# A helical minibinder against an ankyrin repeat protein

The starting design was a 75-residue helical minibinder that lay with its fourth helix across the target, an ankyrin repeat domain-containing protein from Actinomycetes. The structures and binding effects described here were all computed, not measured, and may be mistaken.

Target sequence: VTSHCRRLALPTVQRADSITPTHRAVEEQNLILLRDLLDAGHDIEDDDGDGWTLLRHAIAVEQDRHRRTGEPAHVDMTAFLLARGADPHRPGPYGTTPLAEAEARGHWLAAELIRAMTHRNSTTAAYPVGR

Starting binder sequence: MRYEGLSREERREEIKRLILEVIPNLSEEQRLALEEIAEVLEPDDVEYILEVAKGGEPEEIMSSLRWTLKRKLRR

A model of the two together, with the target as the first chain:
């Protein structure tokens, strides 16, 4: 094991080709571009090879911006992805869910939204659209 | 700042110290990643991620650090 690994860390962290357009749109907080990419058929569950889905990426970026600038955390990327059907429960390879990510980072509004989507999935038939 | 008076090498060693206090037994892959994390991230970045991942399993903590590294290199 140890004798095989001298080069492995560098290729993993330095591969430019691991940046997909959707993850770039999330990193740049470009919601219009993200929308256009998903409309064009890009995978909403794109996970950058390590379970870091667009949803988890959005949560991190939104909270990082709040931490860096002091402005209130936005939730628009997270909300958009959830509305488009991103899986709110898909864990990374080591078990962290989007909800756990939001709670650990202190992105309370994203956490509230994820909880609401989970609860709604169990009761969605109760309120028909025509009300 | 808390780390302002440290040389680059001292900052690298502080990052390693911070991570090894939380994950004392790194795998070989994780040890290689630790070297790159210490080369690229700042101690403040590492402290933040360790607080975010507090209570997580070692592999998850390392995954968060490696992903943060990847984001920095892509910018």
């Amino acid at each position: 094991v140890t004798s095989h690994c001298r080069r492995l860390a560098l290729p993993t962290v330095q591969r430019a080709d691991s940046i997909t357009p959707t993850h770039r749109a999330v990193e740049e907080q470009n919601l219009i571009l993200l929308r256009d990419l998903l409309d064009a058929g890009h995978d909403i569950e794109d996970d950058d090879g390590d379970g870091w889905t667009l949803l988890r990426h959005a949560i991190a970026v939104e909270q990082d911006r709040h931490r860096r600038t002091g402005e209130p955390a936005h939730v628009d990327m997270t909300a958009f992805l959830l509305a488009r059907g991103a899986d709110p429960h898909r864990p990374g390879p080591y078990g962290t869910t989007p909800l756990a990510e939001a709670e650990a980072r202190g992105h309370w509004l994203a956490a509230e939204l994820i909880r609401a989507m989970t609860h709604r999935n169990s009761t969605t038939a109760a309120y028909p659209v025509g009300r | 700042m808390r780390y302002e008076g440290l040389s680059r090498e001292e900052r690298r060693e502080e990052i390693k110290r911070l991570i090894l206090e939380v994950i004392p037994n790194l795998s070989e892959e994780q040890r290689l990643a630790l070297e790159e994390i210490a080369e690229v991230l700042e101690p403040d970045d590492v402290e933040y991620i360790l607080e975010v991942a507090k209570g997580g399993e070692p592999e998850e903590i390392m995954s968060s650090l490696r992903w943060t590294l990847k984001r920095k290199l892509r910018r």

Near the beginning of helix 4, the binder's Glu59, Glu60 and Ser63 gathered around target Tyr94. In the middle, binder Trp67 rested against target Trp52 and His57. A basic stretch followed, in which the binder's Lys70 and Arg74 paired with target Asp48, its Arg71 with target Glu27 and Asp64, and its Arg75 with target Glu27. Helix 3 supplied a flank, with binder Tyr48 against target Arg67 and binder Val52 against target Ala104 and Arg105.

Each step made one or two replacements in the parent sequence, meaning the best design up to that point.

## The flanks of the interface

The first step changed binder Val52 to Leu and Arg66 to Tyr. The takeaway for this pair was that predicted binding deteriorated. Val52 had sat against target Ala104 and Arg105, whereas Arg66 had no lasting partner. The variant could not be placed reliably on the target, so its contacts were unknown. Leucine may have been too large for the valine's place, but neither replacement was tested alone, and both were dropped.

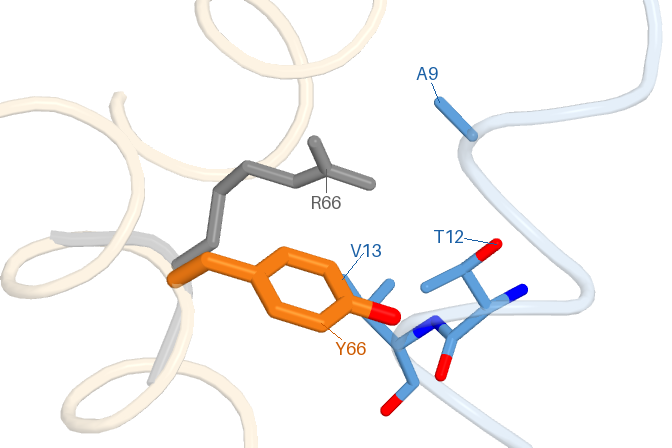
Binder Arg66 to Tyr, overlaid on the parent's pose near target Ala9, Thr12 and Val13, with the old side chain gray, the new one orange and the target's residues blue. Dashes in these pictures mark polar contacts in a single prediction; only those that persist from model to model count as bonds in the text.

Predicted affinity after binder Leu73 to Tyr stood below that of the parent sequence. The leucine, late in helix 4, had made a hydrophobic contact with target Val13, and with tyrosine the model found no dependable binding position. A larger ring with a polar tip perhaps fitted that spot poorly. Leucine stayed.

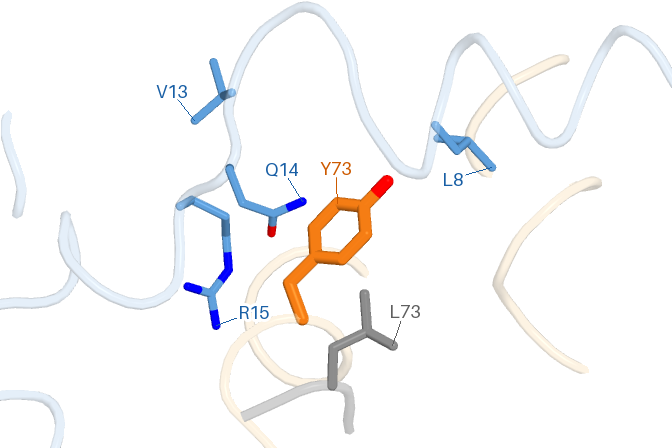
Binder Leu73 to Tyr, with target Leu8, Val13, Gln14 and Arg15.

## The central face of helix 4

Following binder Arg71 to His, the target was expected to be bound far worse than by the parent sequence. Arg71 had formed salt bridges to both Glu27 and Asp64 of the target, and the variant had no trustworthy docked arrangement. Histidine is shorter and mostly uncharged at neutral pH, so it probably could neither span those carboxylates nor balance their charge. The arginine was retained.

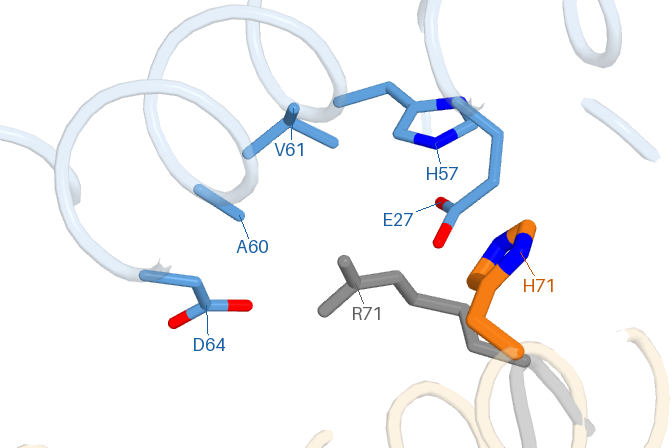
Binder Arg71 to His, overlaid on the parent's pose among target Glu27, His57, Ala60, Val61 and Asp64.

The Ser64 to Gln variant was, by prediction, a far stronger binder than the parent sequence. Binder Ser64 had only grazed target Trp52. Glutamine lay against that ring and hydrogen-bonded to target Glu101 and Arg105. Its extra length presumably carried it across a gap that serine left open, and its amide, which both donates and accepts hydrogen bonds, suited a site with an acid and a base side by side. This variant became the parent sequence.

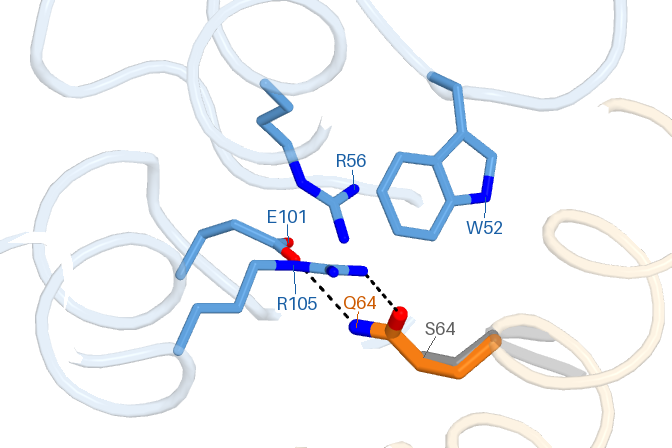
Binder Ser64 to Gln, with target Trp52, Arg56, Glu101 and Arg105.

For binder Ser63 to Asp, the upshot was that computed binding held steady. Aspartate kept the serine's contact with target Tyr94 and added a hydrogen bond to target Trp52. Stripping water from a carboxylate has a cost, which may have cancelled whatever the new bond offered. The parent sequence kept its serine.

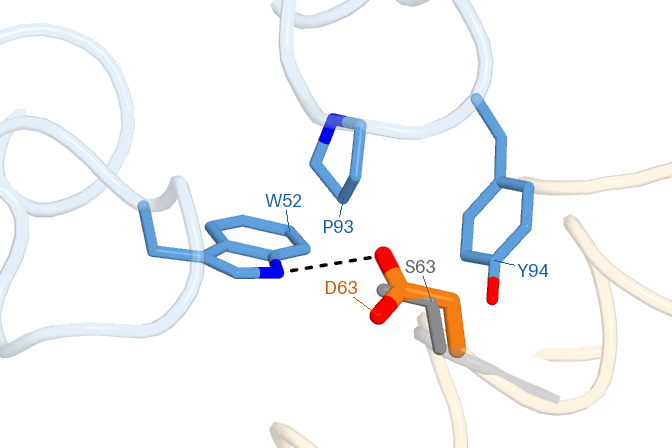
Binder Ser63 to Asp, with target Trp52, Pro93 and Tyr94.

## Helix 4 and its neighboring helices

Modelled affinity after binder Leu32 to Ile stood about level with that of the parent sequence. Neither side chain at this helix 2 position engaged the target persistently, so a swap between hydrophobic isomers plausibly mattered little. Elsewhere, binder Glu60 came close to the similarly charged target Glu101, with no evident net cost. The parent sequence was left as it was.

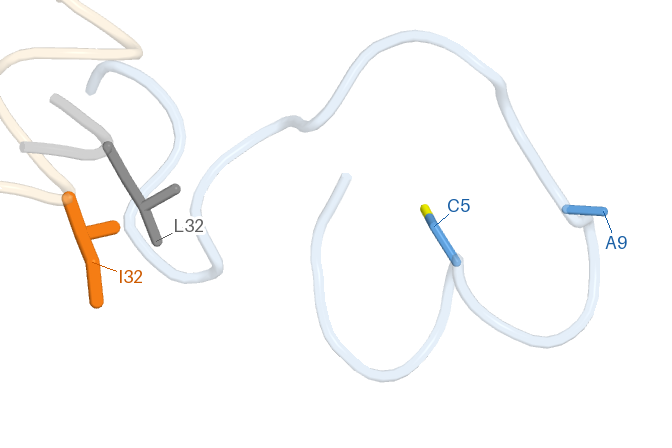
Binder Leu32 to Ile, with target Cys5 and Ala9.

With binder Trp67 changed to His, the target was predicted to be held less well than by the parent sequence. From the middle of helix 4, the tryptophan had touched target Trp52, His57 and Ala60, while histidine reached only Trp52. Binder Glu60 also came away from target Tyr94, although binder Arg75 gained packing against target Glu27. The smaller, more polar ring probably covered this patch too thinly, and it was not kept.

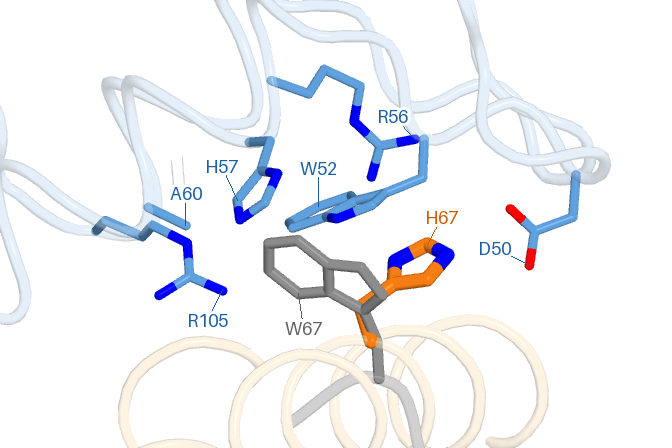
Binder Trp67 to His, with target Asp50, Trp52, Arg56, His57, Ala60 and Arg105.

The variant combining Arg66 to Glu with Arg74 to Lys was computed to be a far weaker binder than the parent sequence. Binder Arg66 had lacked a stable contact, while binder Arg74 had lain along target Ala16 and Ile19 and paired with target Asp48. No convincing complex emerged for the variant. Reversing a charge might have disturbed the helix or its attraction to the target's acidic residues, and lysine might have fitted differently from arginine. The effects could not be separated, and both replacements were discarded.

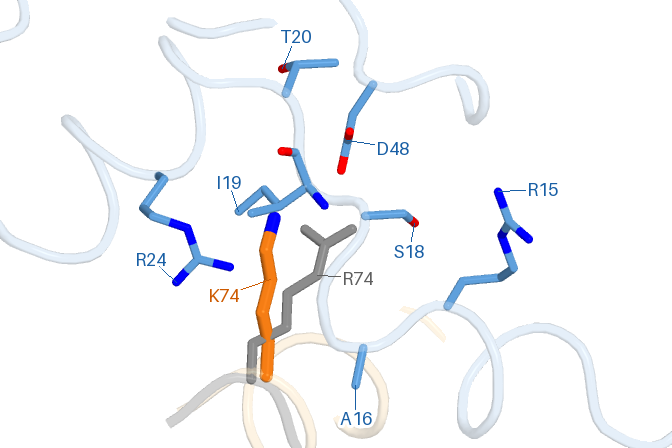
Binder Arg74 to Lys, overlaid on the parent's pose near target Ala16, Ser18, Ile19, Arg24 and Asp48.

The takeaway for binder Ile49 to His was a decline in predicted binding. This helix 3 isoleucine had merely brushed target Arg105, and histidine made similarly faint contact with target Asp64 and Arg105. Those contacts did not explain the loss. Isoleucine, which stayed, may have mattered more for the binder's own packing.

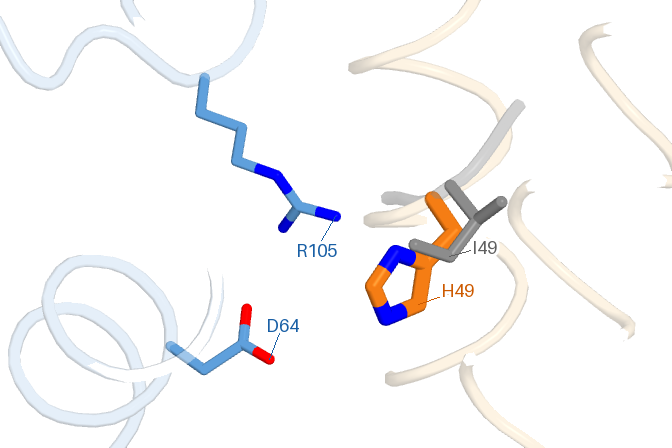
Binder Ile49 to His, with target Asp64 and Arg105.

After binder Trp67 to Lys together with Arg74 to Trp, computed affinity stood far below that of the parent sequence. The pair removed both the ring that had covered target Trp52, His57 and Ala60 and the arginine that had bridged to target Asp48, and the variant's placement was too uncertain to read. A charge on the aromatic patch could have been responsible, as could a bulky indole beside target Ile19. Neither replacement went forward.

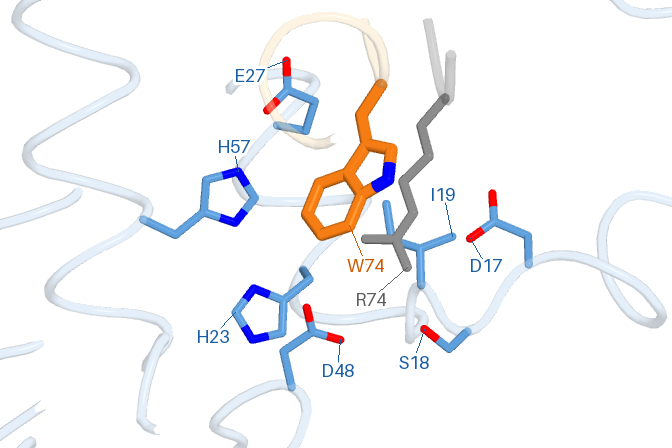
Binder Arg74 to Trp, with target Asp17, Ser18, Ile19, His23, Glu27, Asp48 and His57.

## Around the target's charged side chains

Following binder Asp44 to Ala and Arg71 to Lys, the target was expected to be bound much more weakly than by the parent sequence. Asp44, on helix 3, had only skimmed target Arg67, and alanine made no regular contact. Lys71 kept the salt bridge to target Glu27 but not the one to target Asp64. The binder also shifted: its Trp67 left target Ala60 and picked up target His23 and Asp48, and its Arg74 lost the bridge to that aspartate. Taken with the histidine result, this suggested a need for arginine's broad guanidinium group at position 71, though the alanine could have contributed. The pair was rejected.

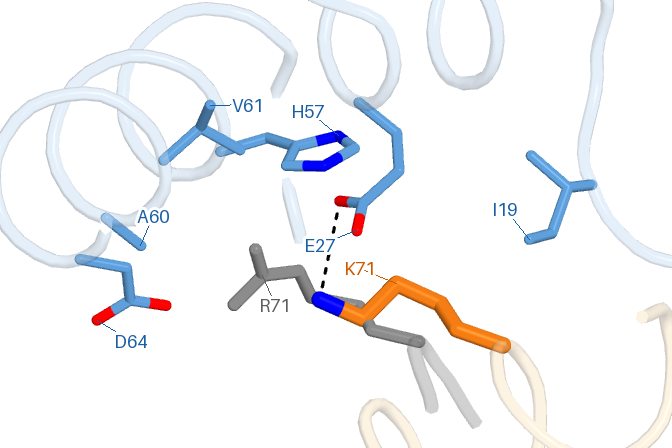
Binder Arg71 to Lys, with target Ile19, Glu27, His57, Ala60, Val61 and Asp64.

The Gln64 to Ile variant was modelled as a far weaker binder than the parent sequence. Isoleucine pressed against target Glu101, Ala104 and Arg105, but gave up the glutamine's hydrogen bonds and its contact with target Trp52. The pose moved, and binder Glu60 lost its hold on target Tyr94 and Thr96, while binder Arg71 gained packing against target Val61 and Asp64. Filling the space was apparently not enough where charged groups needed a polar partner. Glutamine remained.

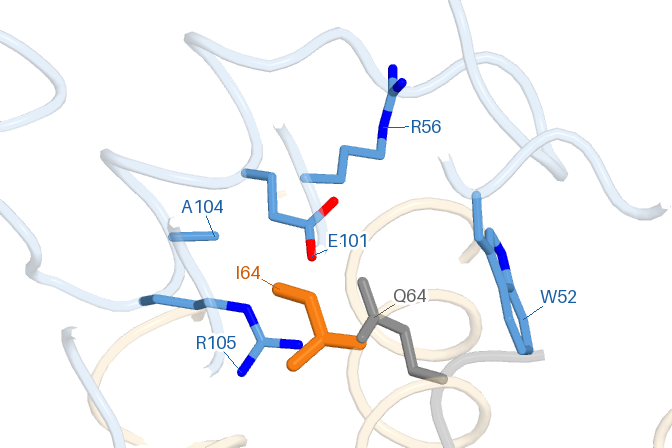
Binder Gln64 to Ile, with target Trp52, Arg56, Glu101, Ala104 and Arg105.

For binder Tyr48 to Gln, the short answer was that modelled binding deteriorated. Both side chains leaned on target Arg67, and the variant even added a hydrogen bond from binder Lys70 to the backbone of target Asp48. A flat aromatic ring probably gave the arginine a broader, more rigid surface than a flexible amide could, and the tyrosine was kept.

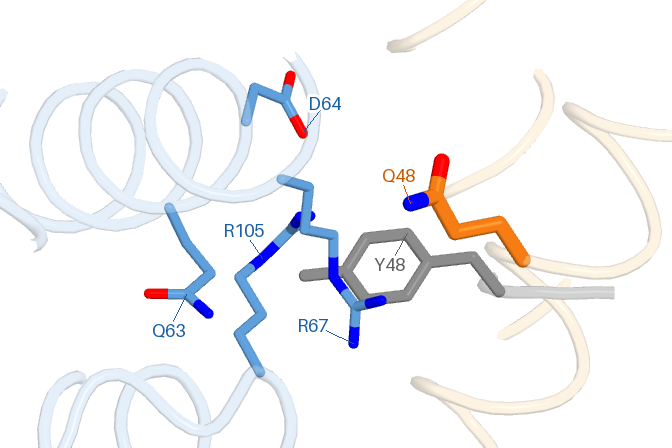
Binder Tyr48 to Gln, with target Gln63, Asp64, Arg67 and Arg105.

## The packing surfaces of helices 3 and 4

Predicted affinity after binder Leu32 to Ile plus Arg74 to Val stood above that of the parent sequence. Position 32 still had no lasting target contact, and binder Glu60 again approached target Glu101. Valine gave up the arginine's salt bridge to target Asp48 and its contact with target Ala16, settling against target Ser18 and Ile19. Since Leu32 to Ile alone had been neutral in the same parent sequence, the valine was the likely source of the gain. A compact hydrophobic group may have suited target Ile19 better, with binder Lys70 still available to target Asp48. Both replacements were carried forward.

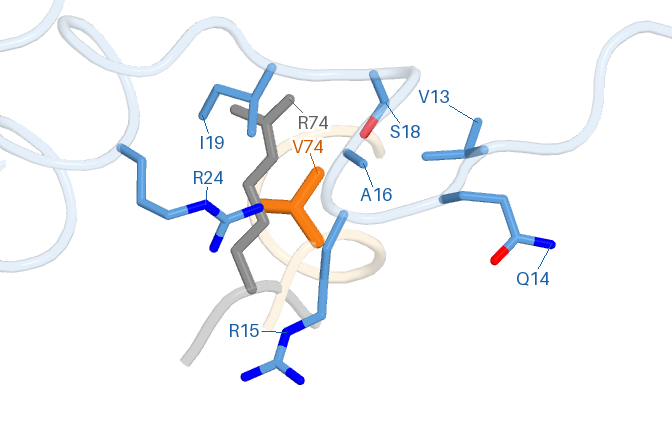
Binder Arg74 to Val, with target Val13, Ala16, Ser18, Ile19 and Arg24.

Following binder Trp67 to Phe, the target was predicted to be bound better than by the new parent sequence. Phenylalanine met target Trp52 and His57, just as tryptophan had, and binder Arg71 gained a contact with target Val61. Given that histidine had fared worse here, smaller size alone was an unlikely explanation. The site seemed to prefer a ring that was both compact and nonpolar. Phe67 joined the parent sequence.

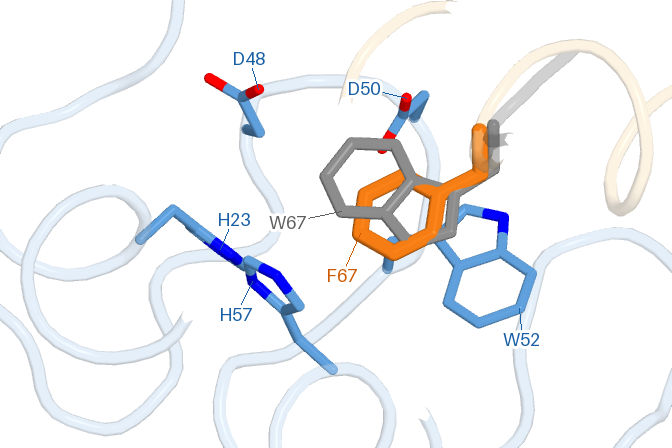
Binder Trp67 to Phe, with target His23, Asp48, Asp50, Trp52 and His57.

The Tyr48 to Lys variant was predicted to be a much weaker binder than the parent sequence. Where the tyrosine had rested on target Arg67, lysine hardly reached it, and binder Lys70 lost a salt bridge to target Asp50. As with glutamine, the aromatic face was gone, and a positive charge beside the arginine probably added repulsion. Tyr48 was retained.

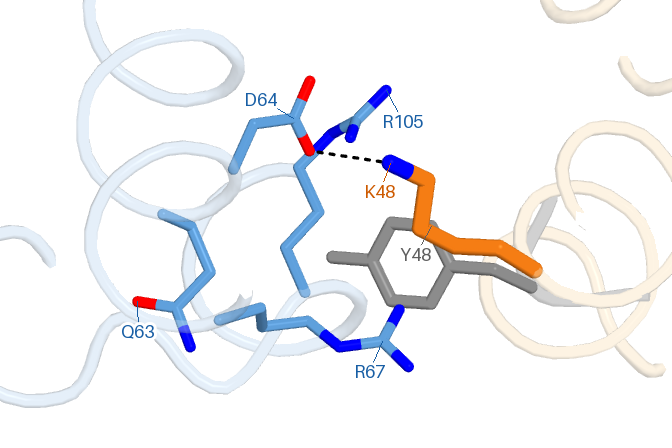
Binder Tyr48 to Lys, with target Gln63, Asp64, Arg67 and Arg105.

## The interface as a whole

The best design carried Leu32 to Ile, Ser64 to Gln, Trp67 to Phe and Arg74 to Val. It was predicted to bind far better than the start, with a confidently modelled interface.

Final binder sequence: MRYEGLSREERREEIKRLILEVIPNLSEEQRIALEEIAEVLEPDDVEYILEVAKGGEPEEIMSQLRFTLKRKLVR

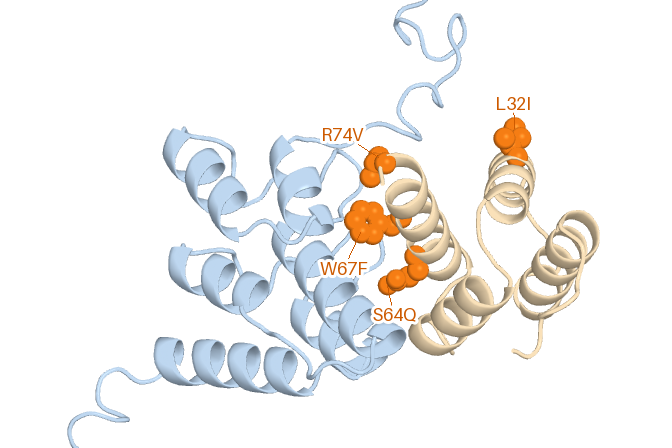
The whole final complex, with the target pale blue, the binder pale orange and the side chains that differ from the start shown as orange spheres.

The predictions favored an interface carried by binder helix 4. That meant glutamine at 64 to hydrogen-bond with target Glu101 and Arg105, phenylalanine at 67 against target Trp52 and His57, arginine at 71 between target Glu27 and Asp64, and probably a small hydrophobic residue at 74 on target Ile19. They also favored tyrosine at binder position 48 beside target Arg67, and keeping the binder's aliphatic Ile49 and Leu73. Supporting salt bridges, never tested directly, ran from binder Lys70 to target Asp48 and Asp50, from binder Glu60 to target Arg56, and from binder Asp45 to target Arg68.

On the binder, the predictions disfavored a short or purely hydrophobic side chain at 64, a small polar ring at 67, a shorter substitute for Arg71, and loss of the ring at 48, especially to a positive charge. An extra hydrogen bond did not assure better predicted binding, and a salt bridge could be spared where a side chain appeared to match the local surface better.